# Fitting an antibody Fv to a RelE/StbE toxin

An arginine projects from a helix of the target, and the starting antibody surrounds it with acidic and aromatic side chains. The target is a RelE/StbE family mRNA interferase toxin from a type II toxin-antitoxin system of Gammaproteobacteria. All structures here are modelled, and every binding effect is a prediction rather than a measurement.

Target: MRVRWLALALRDLEGITDYIAQDSPGAALRMADRIELCVQGLERHPEQGRAGRVSSTRELVVTSTPYLVVYRLNTQSVDILRVLHGAQQWPPGGS

Starting Fv: VH: EVQLVQSGAEVKKPGESLRISCKGSGYTLIHKFMEWVRQMPGKGLEWMGDIFPQYSYTNYSPSFQGHVTISADKSISTAYLQWSSLKASDTAMYYCARSTSLARYTLAYWGQGTLVTVSS VL: DIVMTQTPLSLPVTPGEPASISCKSSQSLYDELRDNNRLTWYLQKPGQSPQLLIYWASNRESGVPDRFSGSGSGTDFTLKISRVEAEDVGVYYCQNVGNEIFTFGQGTKLEIK

Backbone model:
Amino acid sequence: MRVRWLALALRDLEGITDYIAQDSPGAALRMADRIELCVQGLERHPEQGRAGRVSSTRELVVTSTPYLVVYRLNTQSVDILRVLHGAQQWPPGGS
Amino acid sequence: EVQLVQSGAEVKKPGESLRISCKGSGYTLIHKFMEWVRQMPGKGLEWMGDIFPQYSYTNYSPSFQGHVTISADKSISTAYLQWSSLKASDTAMYYCARSTSLARYTLAYWGQGTLVTVSS
Amino acid sequence: DIVMTQTPLSLPVTPGEPASISCKSSQSLYDELRDNNRLTWYLQKPGQSPQLLIYWASNRESGVPDRFSGSGSGTDFTLKISRVEAEDVGVYYCQNVGNEIFTFGQGTKLEIK
Repeated sequence: MRVRWLALALRDLEGITDYIAQDSPGAALRMADRIELCVQGLERHPEQGRAGRVSSTRELVVTSTPYLVVYRLNTQSVDILRVLHGAQQWPPGGS
Repeated sequence: EVQLVQSGAEVKKPGESLRISCKGSGYTLIHKFMEWVRQMPGKGLEWMGDIFPQYSYTNYSPSFQGHVTISADKSISTAYLQWSSLKASDTAMYYCARSTSLARYTLAYWGQGTLVTVSS
Repeated sequence: DIVMTQTPLSLPVTPGEPASISCKSSQSLYDELRDNNRLTWYLQKPGQSPQLLIYWASNRESGVPDRFSGSGSGTDFTLKISRVEAEDVGVYYCQNVGNEIFTFGQGTKLEIK
């Protein structure tokens, strides 16, 4: 299945790398690489995430990181919806 | 420190092609949206669109969709704005801009602008 | 698309007096995930690139004088300058940053007099 990054997920990735780069530019690049590599694994194993807190979504923990990928399976693609820190509220508004 | 350096002013005729550039400094530039903004002479700011260089993911304002092409070369941290056929109405100042980590979508860094003049 | 409407479009102000600029959006700019409003204010001084003043409706950017303040929520936002100084001359823009497509207001030209 083809992996598709949606706009909000790319904005999430942008925010994560910006945050880490304030202290360590090298660590920011390594974190981005981990998240992207983990997401790429969904191409061959799209079902490896757990059932998501939001209906019709799945969640994949990025191994050895505090980050969580929220995604959706379609017939031809894996859509990456969000990349969240595990402490972030999800879904918005407390449900 | 983020700095955005744009290519120099251009004087063109209608129907000619043009590509202007915006080169960023900073080591995470491939993971950042680069925004393009037009300002026609004596007029306000208009958001044209943006790109996320790592995936070549582009968004366009409906007013500019199909009129310009936004692209990037992530190996040299450079974004491009391109016209295949310029019109006199493309005469404007063009800015690139990008956000800070604490104020996402907020354009904290702006290039110096590229003046494009299209006249017969 | 979200339409951003600024009033007034021209704002002559006597130095030392307050100024107030309104920005209204055609749709709510509330960001449920972050519990903030995705509205940004810029100043473009004559002959310069725009500069960031206020982000998330009410947060001053580093280095912006405290005489500038932003307020509002949802669809109605206000930029206030408590005491206008000569260096505040320029065009003020609000910008919607709440969706994938961003839009600017028309601008408010602040002039001394």

H: and L: mark the binder's heavy and light chains, each numbered sequentially. Unprefixed residues, such as that arginine, Arg11, belong to the target.

## 1. H:F33V + H:S101T + H:Y105F

With these edits, how would the binder fare relative to the starting design?

Prediction: Likely far worse. Originally H:Phe33 lies against Leu10, Arg11 and Glu14, H:Ser101 against Asp18, and H:Tyr105 against Arg11. Valine may be too short to replace the ring, but the variant has no reliable placement, and no edit can be singled out.

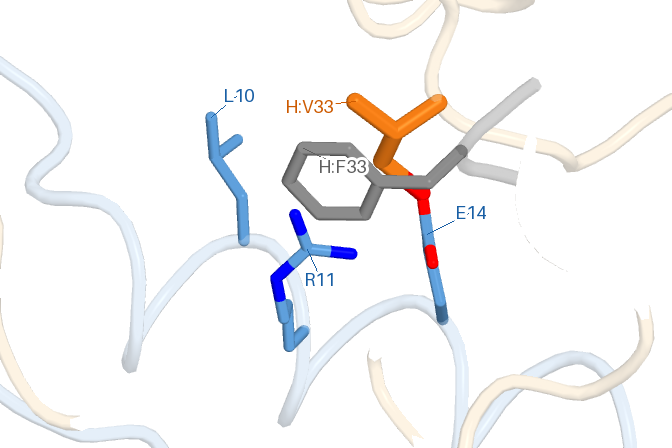
H:F33V beside Leu10, Arg11 and Glu14, with the old side chain gray, the new one orange and target residues blue. Here and below, any dashes link polar atoms that lie close in one sampled model; the discussion ignores those that don't recur across predictions.

## 2. H:F52I

What effect does this edit have on binding?

Prediction: Strongly unfavourable. H:Phe52 rests on Leu10, whereas the isoleucine variant finds no convincing position on the target. Both side chains are hydrophobic, which suggests that the ring's shape or reach matters.

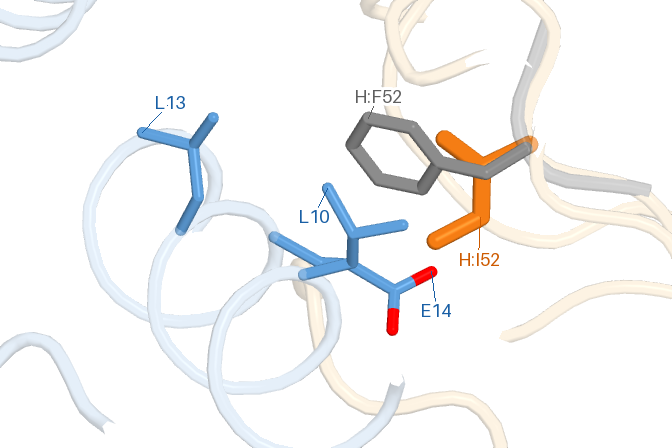
H:F52I, laid onto the earlier design's pose, with Leu10, Leu13 and Glu14.

## 3. H:F52Y

Would tyrosine here make the binder better?

Prediction: Probably not; it looks worse. Keeping a ring at the position that meets Leu10 costs less than isoleucine does. The added hydroxyl may be awkward in these surroundings, though the pose is too uncertain to show why.

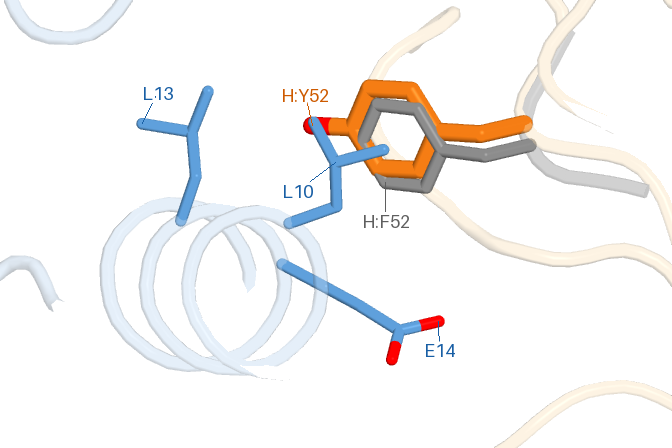
H:F52Y with Leu10, Leu13 and Glu14.

## 4. H:S99P + H:S101R + H:L102I

This variant and the running best bind about equally: true or false?

Prediction: True, so the starting design stays. H:Arg101 leans on Asp18 as serine does, without forming the salt bridge their charges would allow. H:Pro99 only grazes Arg11 and Glu14, and H:Ile102 gives up a faint touch on Gln22.

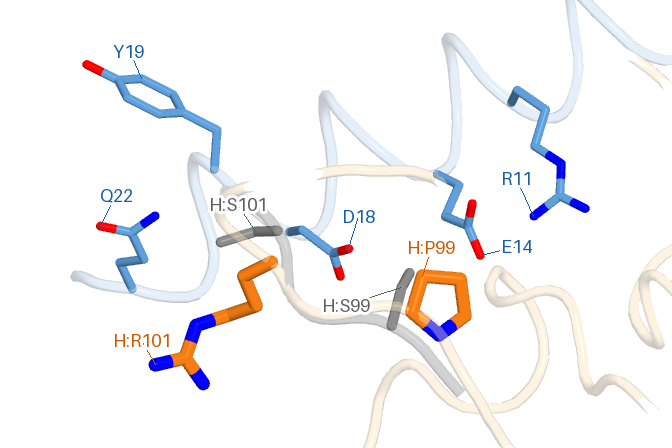
H:S101R + H:S99P with Arg11, Glu14, Asp18, Tyr19 and Gln22.

## 5. H:F33L + H:F52Y + H:L102F

Were the binder to carry these edits, how would it fare?

Prediction: Likely far better, and it becomes the running best. H:Leu33 preserves the phenylalanine's contacts, H:Tyr52 extends beyond Leu10 to Leu13 and Glu14, and H:Phe102 settles against Tyr19 and Gln22. The pose shifts: H:Ile30 meets Leu29 and H:Tyr55 hydrogen-bonds to the backbone of Ala32 and Asp33, while H:Tyr27 leaves Pro25, H:His31 leaves Ala32 and H:Tyr55 leaves Trp5.

H:F52Y is harmful alone, so its companions either accommodate it or outweigh its cost. The gain belongs to the combination.

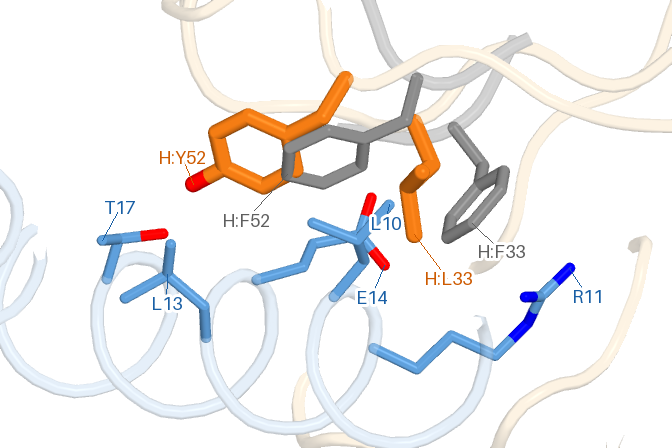
H:F33L + H:F52Y with Leu10, Arg11, Leu13, Glu14 and Thr17.

## 6. H:Y105G + L:R38W

How does this pair affect binding?

Prediction: Binding suffers greatly. H:Tyr105 covers Arg11 and hydrogen-bonds to Asp12, while glycine hardly reaches Arg11. L:Trp38 removes a positive charge near Arg82 but only brushes Leu8. Salt bridges from H:Asp50 to Arg11 and H:Lys32 to Glu14 also disappear. Uncovering Arg11 plausibly outweighs any relief of repulsion.

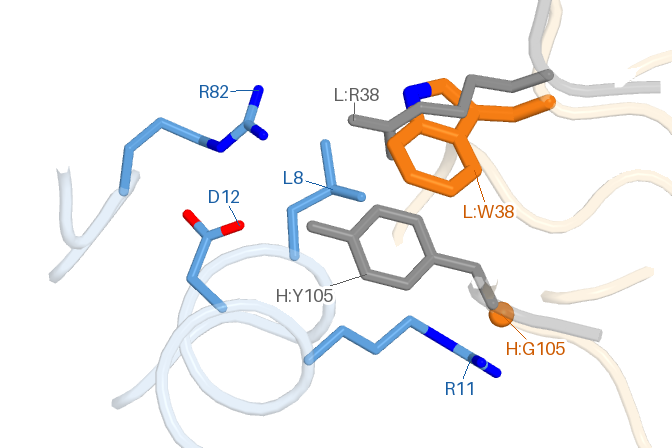
H:Y105G + L:R38W with Leu8, Arg11, Asp12 and Arg82.

## 7. H:Y105W

Would tryptophan here improve the binder?

Prediction: Probably, yes, and the edit is carried forward. The hydrogen bond to Asp12 goes, but the larger ring spans Leu8 as well as Arg11. Broader nonpolar coverage appears to be worth more here than that bond.

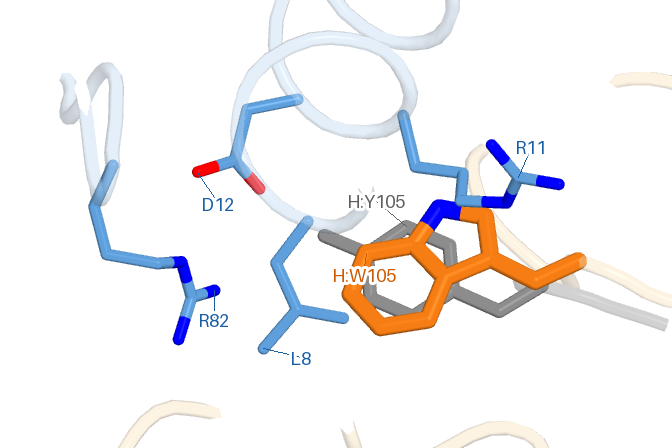
H:Y105W with Leu8, Arg11, Asp12 and Arg82.

## 8. H:S101G + H:A103G

True or false: this variant binds about as well as the running best?

Prediction: False; it binds better, and both glycines are kept. The contacts do not explain the gain. H:Gly101 touches Asp18 more lightly than serine, H:Gly103 skims Gly15 as alanine does, and H:Lys32 loses its salt bridge to Glu14. Glycine may let the loop adopt a more comfortable backbone shape.

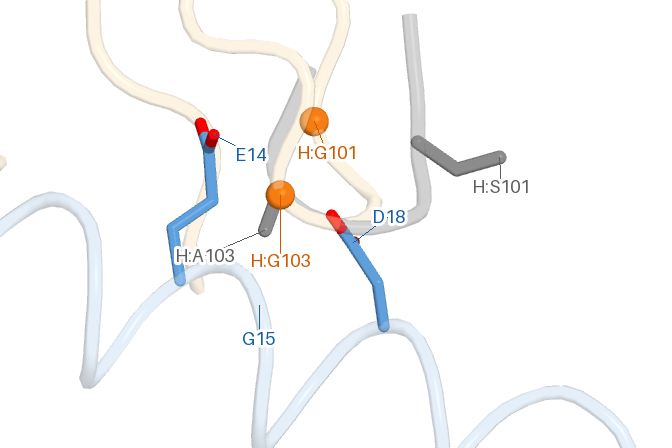
H:S101G + H:A103G with Glu14, Gly15 and Asp18.

## 9. H:F102Y + L:L33K

How would a binder with these edits compare with the running best?

Prediction: Likely far worse. H:Tyr102 retains the contacts with Asp18 and Gln22 and adds Tyr19, but the pose moves, taking H:Tyr55's hydrogen bond from Ala32 and H:Tyr57's ring off Glu36. L:Lys33 puts a positive charge where leucine sits near Arg82, so repulsion may contribute, although either edit could be responsible.

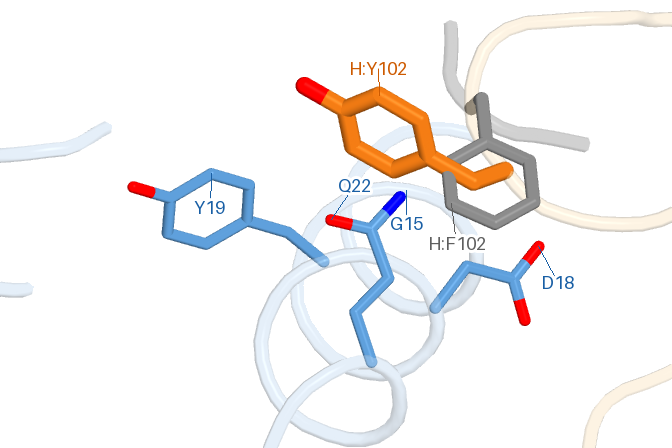
H:F102Y with Gly15, Asp18, Tyr19 and Gln22.

## 10. H:Y57K + H:N59Y + H:F102M

What do these edits do to binding?

Prediction: They are strongly unfavourable. In the running best, H:Tyr57 lies across Trp5 and Leu10 and hydrogen-bonds to Glu36, H:Asn59 bonds to the Trp5 backbone, and H:Phe102 covers Asp18 and Gln22. Replacing them together leaves no trustworthy pose from which to apportion the damage.

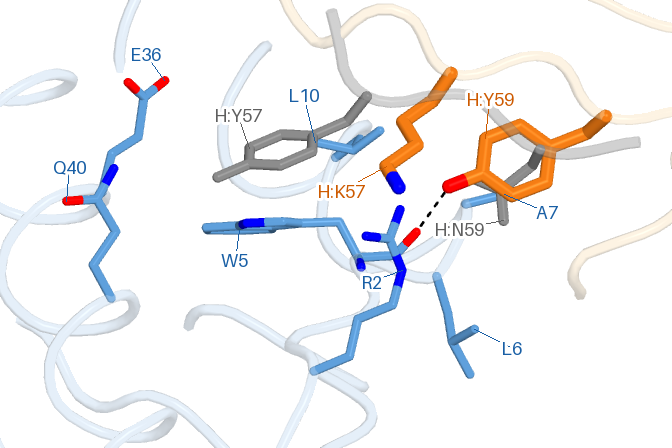
H:N59Y + H:Y57K with Arg2, Trp5, Leu6, Ala7, Leu10, Glu36 and Gln40.

## 11. H:G103E

Would glutamate here make the binder better?

Prediction: Probably not; it looks unchanged, and glycine stays. Either residue merely skims Gly15, and a new contact between L:Leu33 and Pro92 brings no evident benefit. This tolerance hints that H:S101G matters more in variant 8, though it is not tested alone.

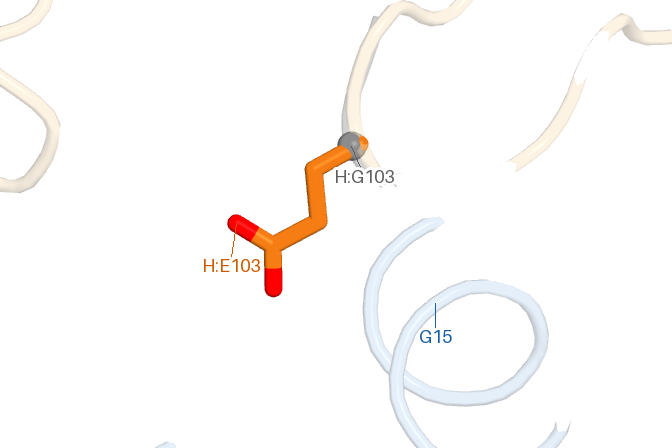
H:G103E with Gly15.

## 12. H:I30Y + H:S99F + H:G101K

This variant is on par with the running best: true or false?

Prediction: False; it binds far worse. H:Phe99 gains contact with Arg11, but H:Tyr30 loses a light touch on Leu29 and H:Lys101 scarcely reaches Asp18. As the pose shifts, H:Phe102 loses its backbone hydrogen bond to Asp18, H:Tyr55 leaves Leu13 and L:Phe102 leaves Leu8. The added bulk may push the binder out of register.

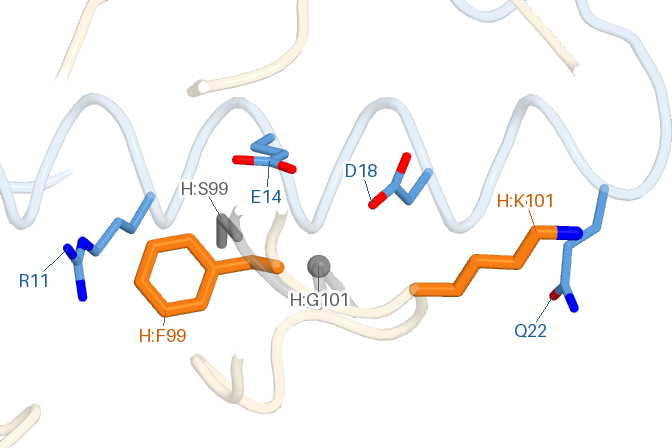
H:S99F + H:G101K with Arg11, Glu14, Asp18 and Gln22.

## 13. H:Y55L

Were the binder to carry leucine here, how would it fare?

Prediction: Likely worse than the running best. H:Tyr55 touches Leu13 and Glu36 and hydrogen-bonds to Ala32 and Asp33. Leucine keeps Glu36 and reaches Trp5 but has no hydroxyl for those bonds. Neighbouring H:Tyr57 also trades its hold on Glu36 for a bond to the Trp5 backbone. Nonpolar contact alone seems insufficient here.

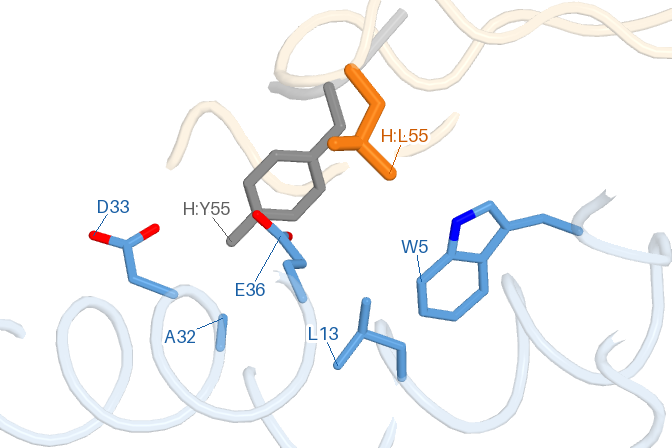
H:Y55L with Trp5, Leu13, Ala32, Asp33 and Glu36.

## 14. H:L33H + H:E35Q

How does binding respond to this pair?

Prediction: It suffers greatly. H:Leu33 fits against Leu10, Arg11 and Glu14, while H:Glu35 forms a salt bridge with Arg11. The edits make the first position more polar and neutralise the second. Either could unsettle the arginine's surroundings, but no dependable pose emerges to distinguish them.

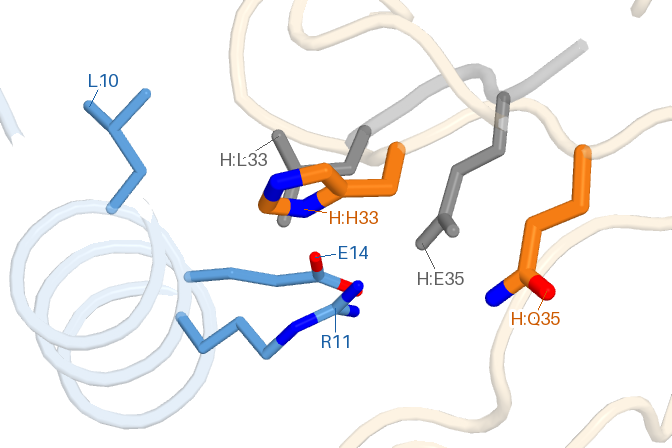
H:L33H + H:E35Q with Leu10, Arg11 and Glu14.

## 15. H:H31N + H:Y57T + L:E32L

Would these edits improve the binder?

Prediction: Probably not; it looks far worse. Before the edits, H:His31 meets Thr17 and Leu29, H:Tyr57 spans Trp5, Leu10 and Glu36, and L:Glu32 touches Pro92 and bonds to the Gly93 backbone. The variant cannot be placed with confidence. As in variant 10, losing H:Tyr57 is a possible but unisolated cause.

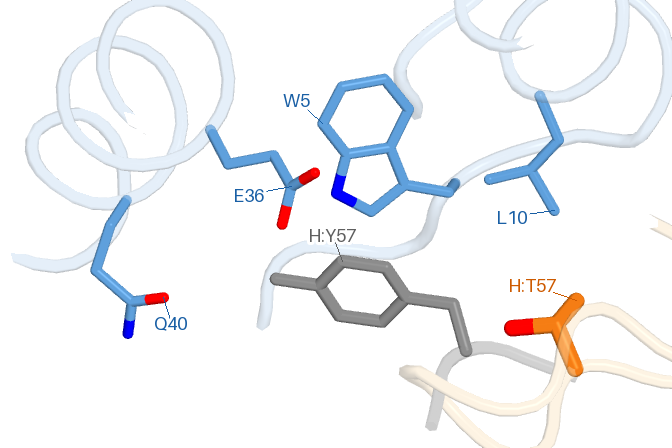
H:Y57T with Trp5, Leu10, Glu36 and Gln40.

## What does this target want from a binder?

The overall best is variant 8, predicted to bind far better than the start. It carries H:F33L + H:F52Y + H:S101G + H:L102F + H:A103G + H:Y105W.

Final Fv: VH: EVQLVQSGAEVKKPGESLRISCKGSGYTLIHKLMEWVRQMPGKGLEWMGDIYPQYSYTNYSPSFQGHVTISADKSISTAYLQWSSLKASDTAMYYCARSTGFGRWTLAYWGQGTLVTVSS VL: DIVMTQTPLSLPVTPGEPASISCKSSQSLYDELRDNNRLTWYLQKPGQSPQLLIYWASNRESGVPDRFSGSGSGTDFTLKISRVEAEDVGVYYCQNVGNEIFTFGQGTKLEIK

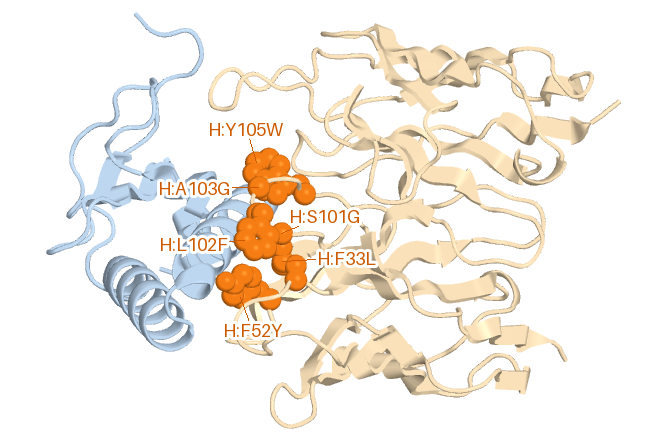
The final complex, with the target pale blue, the binder pale orange and side chains that differ from the start as orange spheres.

The predictions favour enclosing Arg11 with both charge and nonpolar surface: acids at H:Glu35 and H:Asp50, a hydrophobic side chain at H:Leu33, and rings at H:Trp105 and L:Phe102 that also cover Leu8.

Around Leu10, Leu13 and the neighbouring helix, they favour aromatic residues: H:Tyr52, together with its companion edits, and the hydrogen-bonding H:Tyr55 and H:Tyr57. Near Asp18 they favour H:Phe102 in a glycine-containing loop, with H:Lys32 supplying a salt bridge. H:Asn59, L:Glu32 and L:Glu100 add polar contacts to the target's backbone.

The predictions argue against stripping rings from H:Tyr52 or H:Tyr55 and, on the evidence of combined edits, against uncovering Arg11, neutralising its partners or crowding it with a bulky replacement for H:Ser99. A new local contact is a poor trade when the pose shifts and established hydrogen bonds are lost.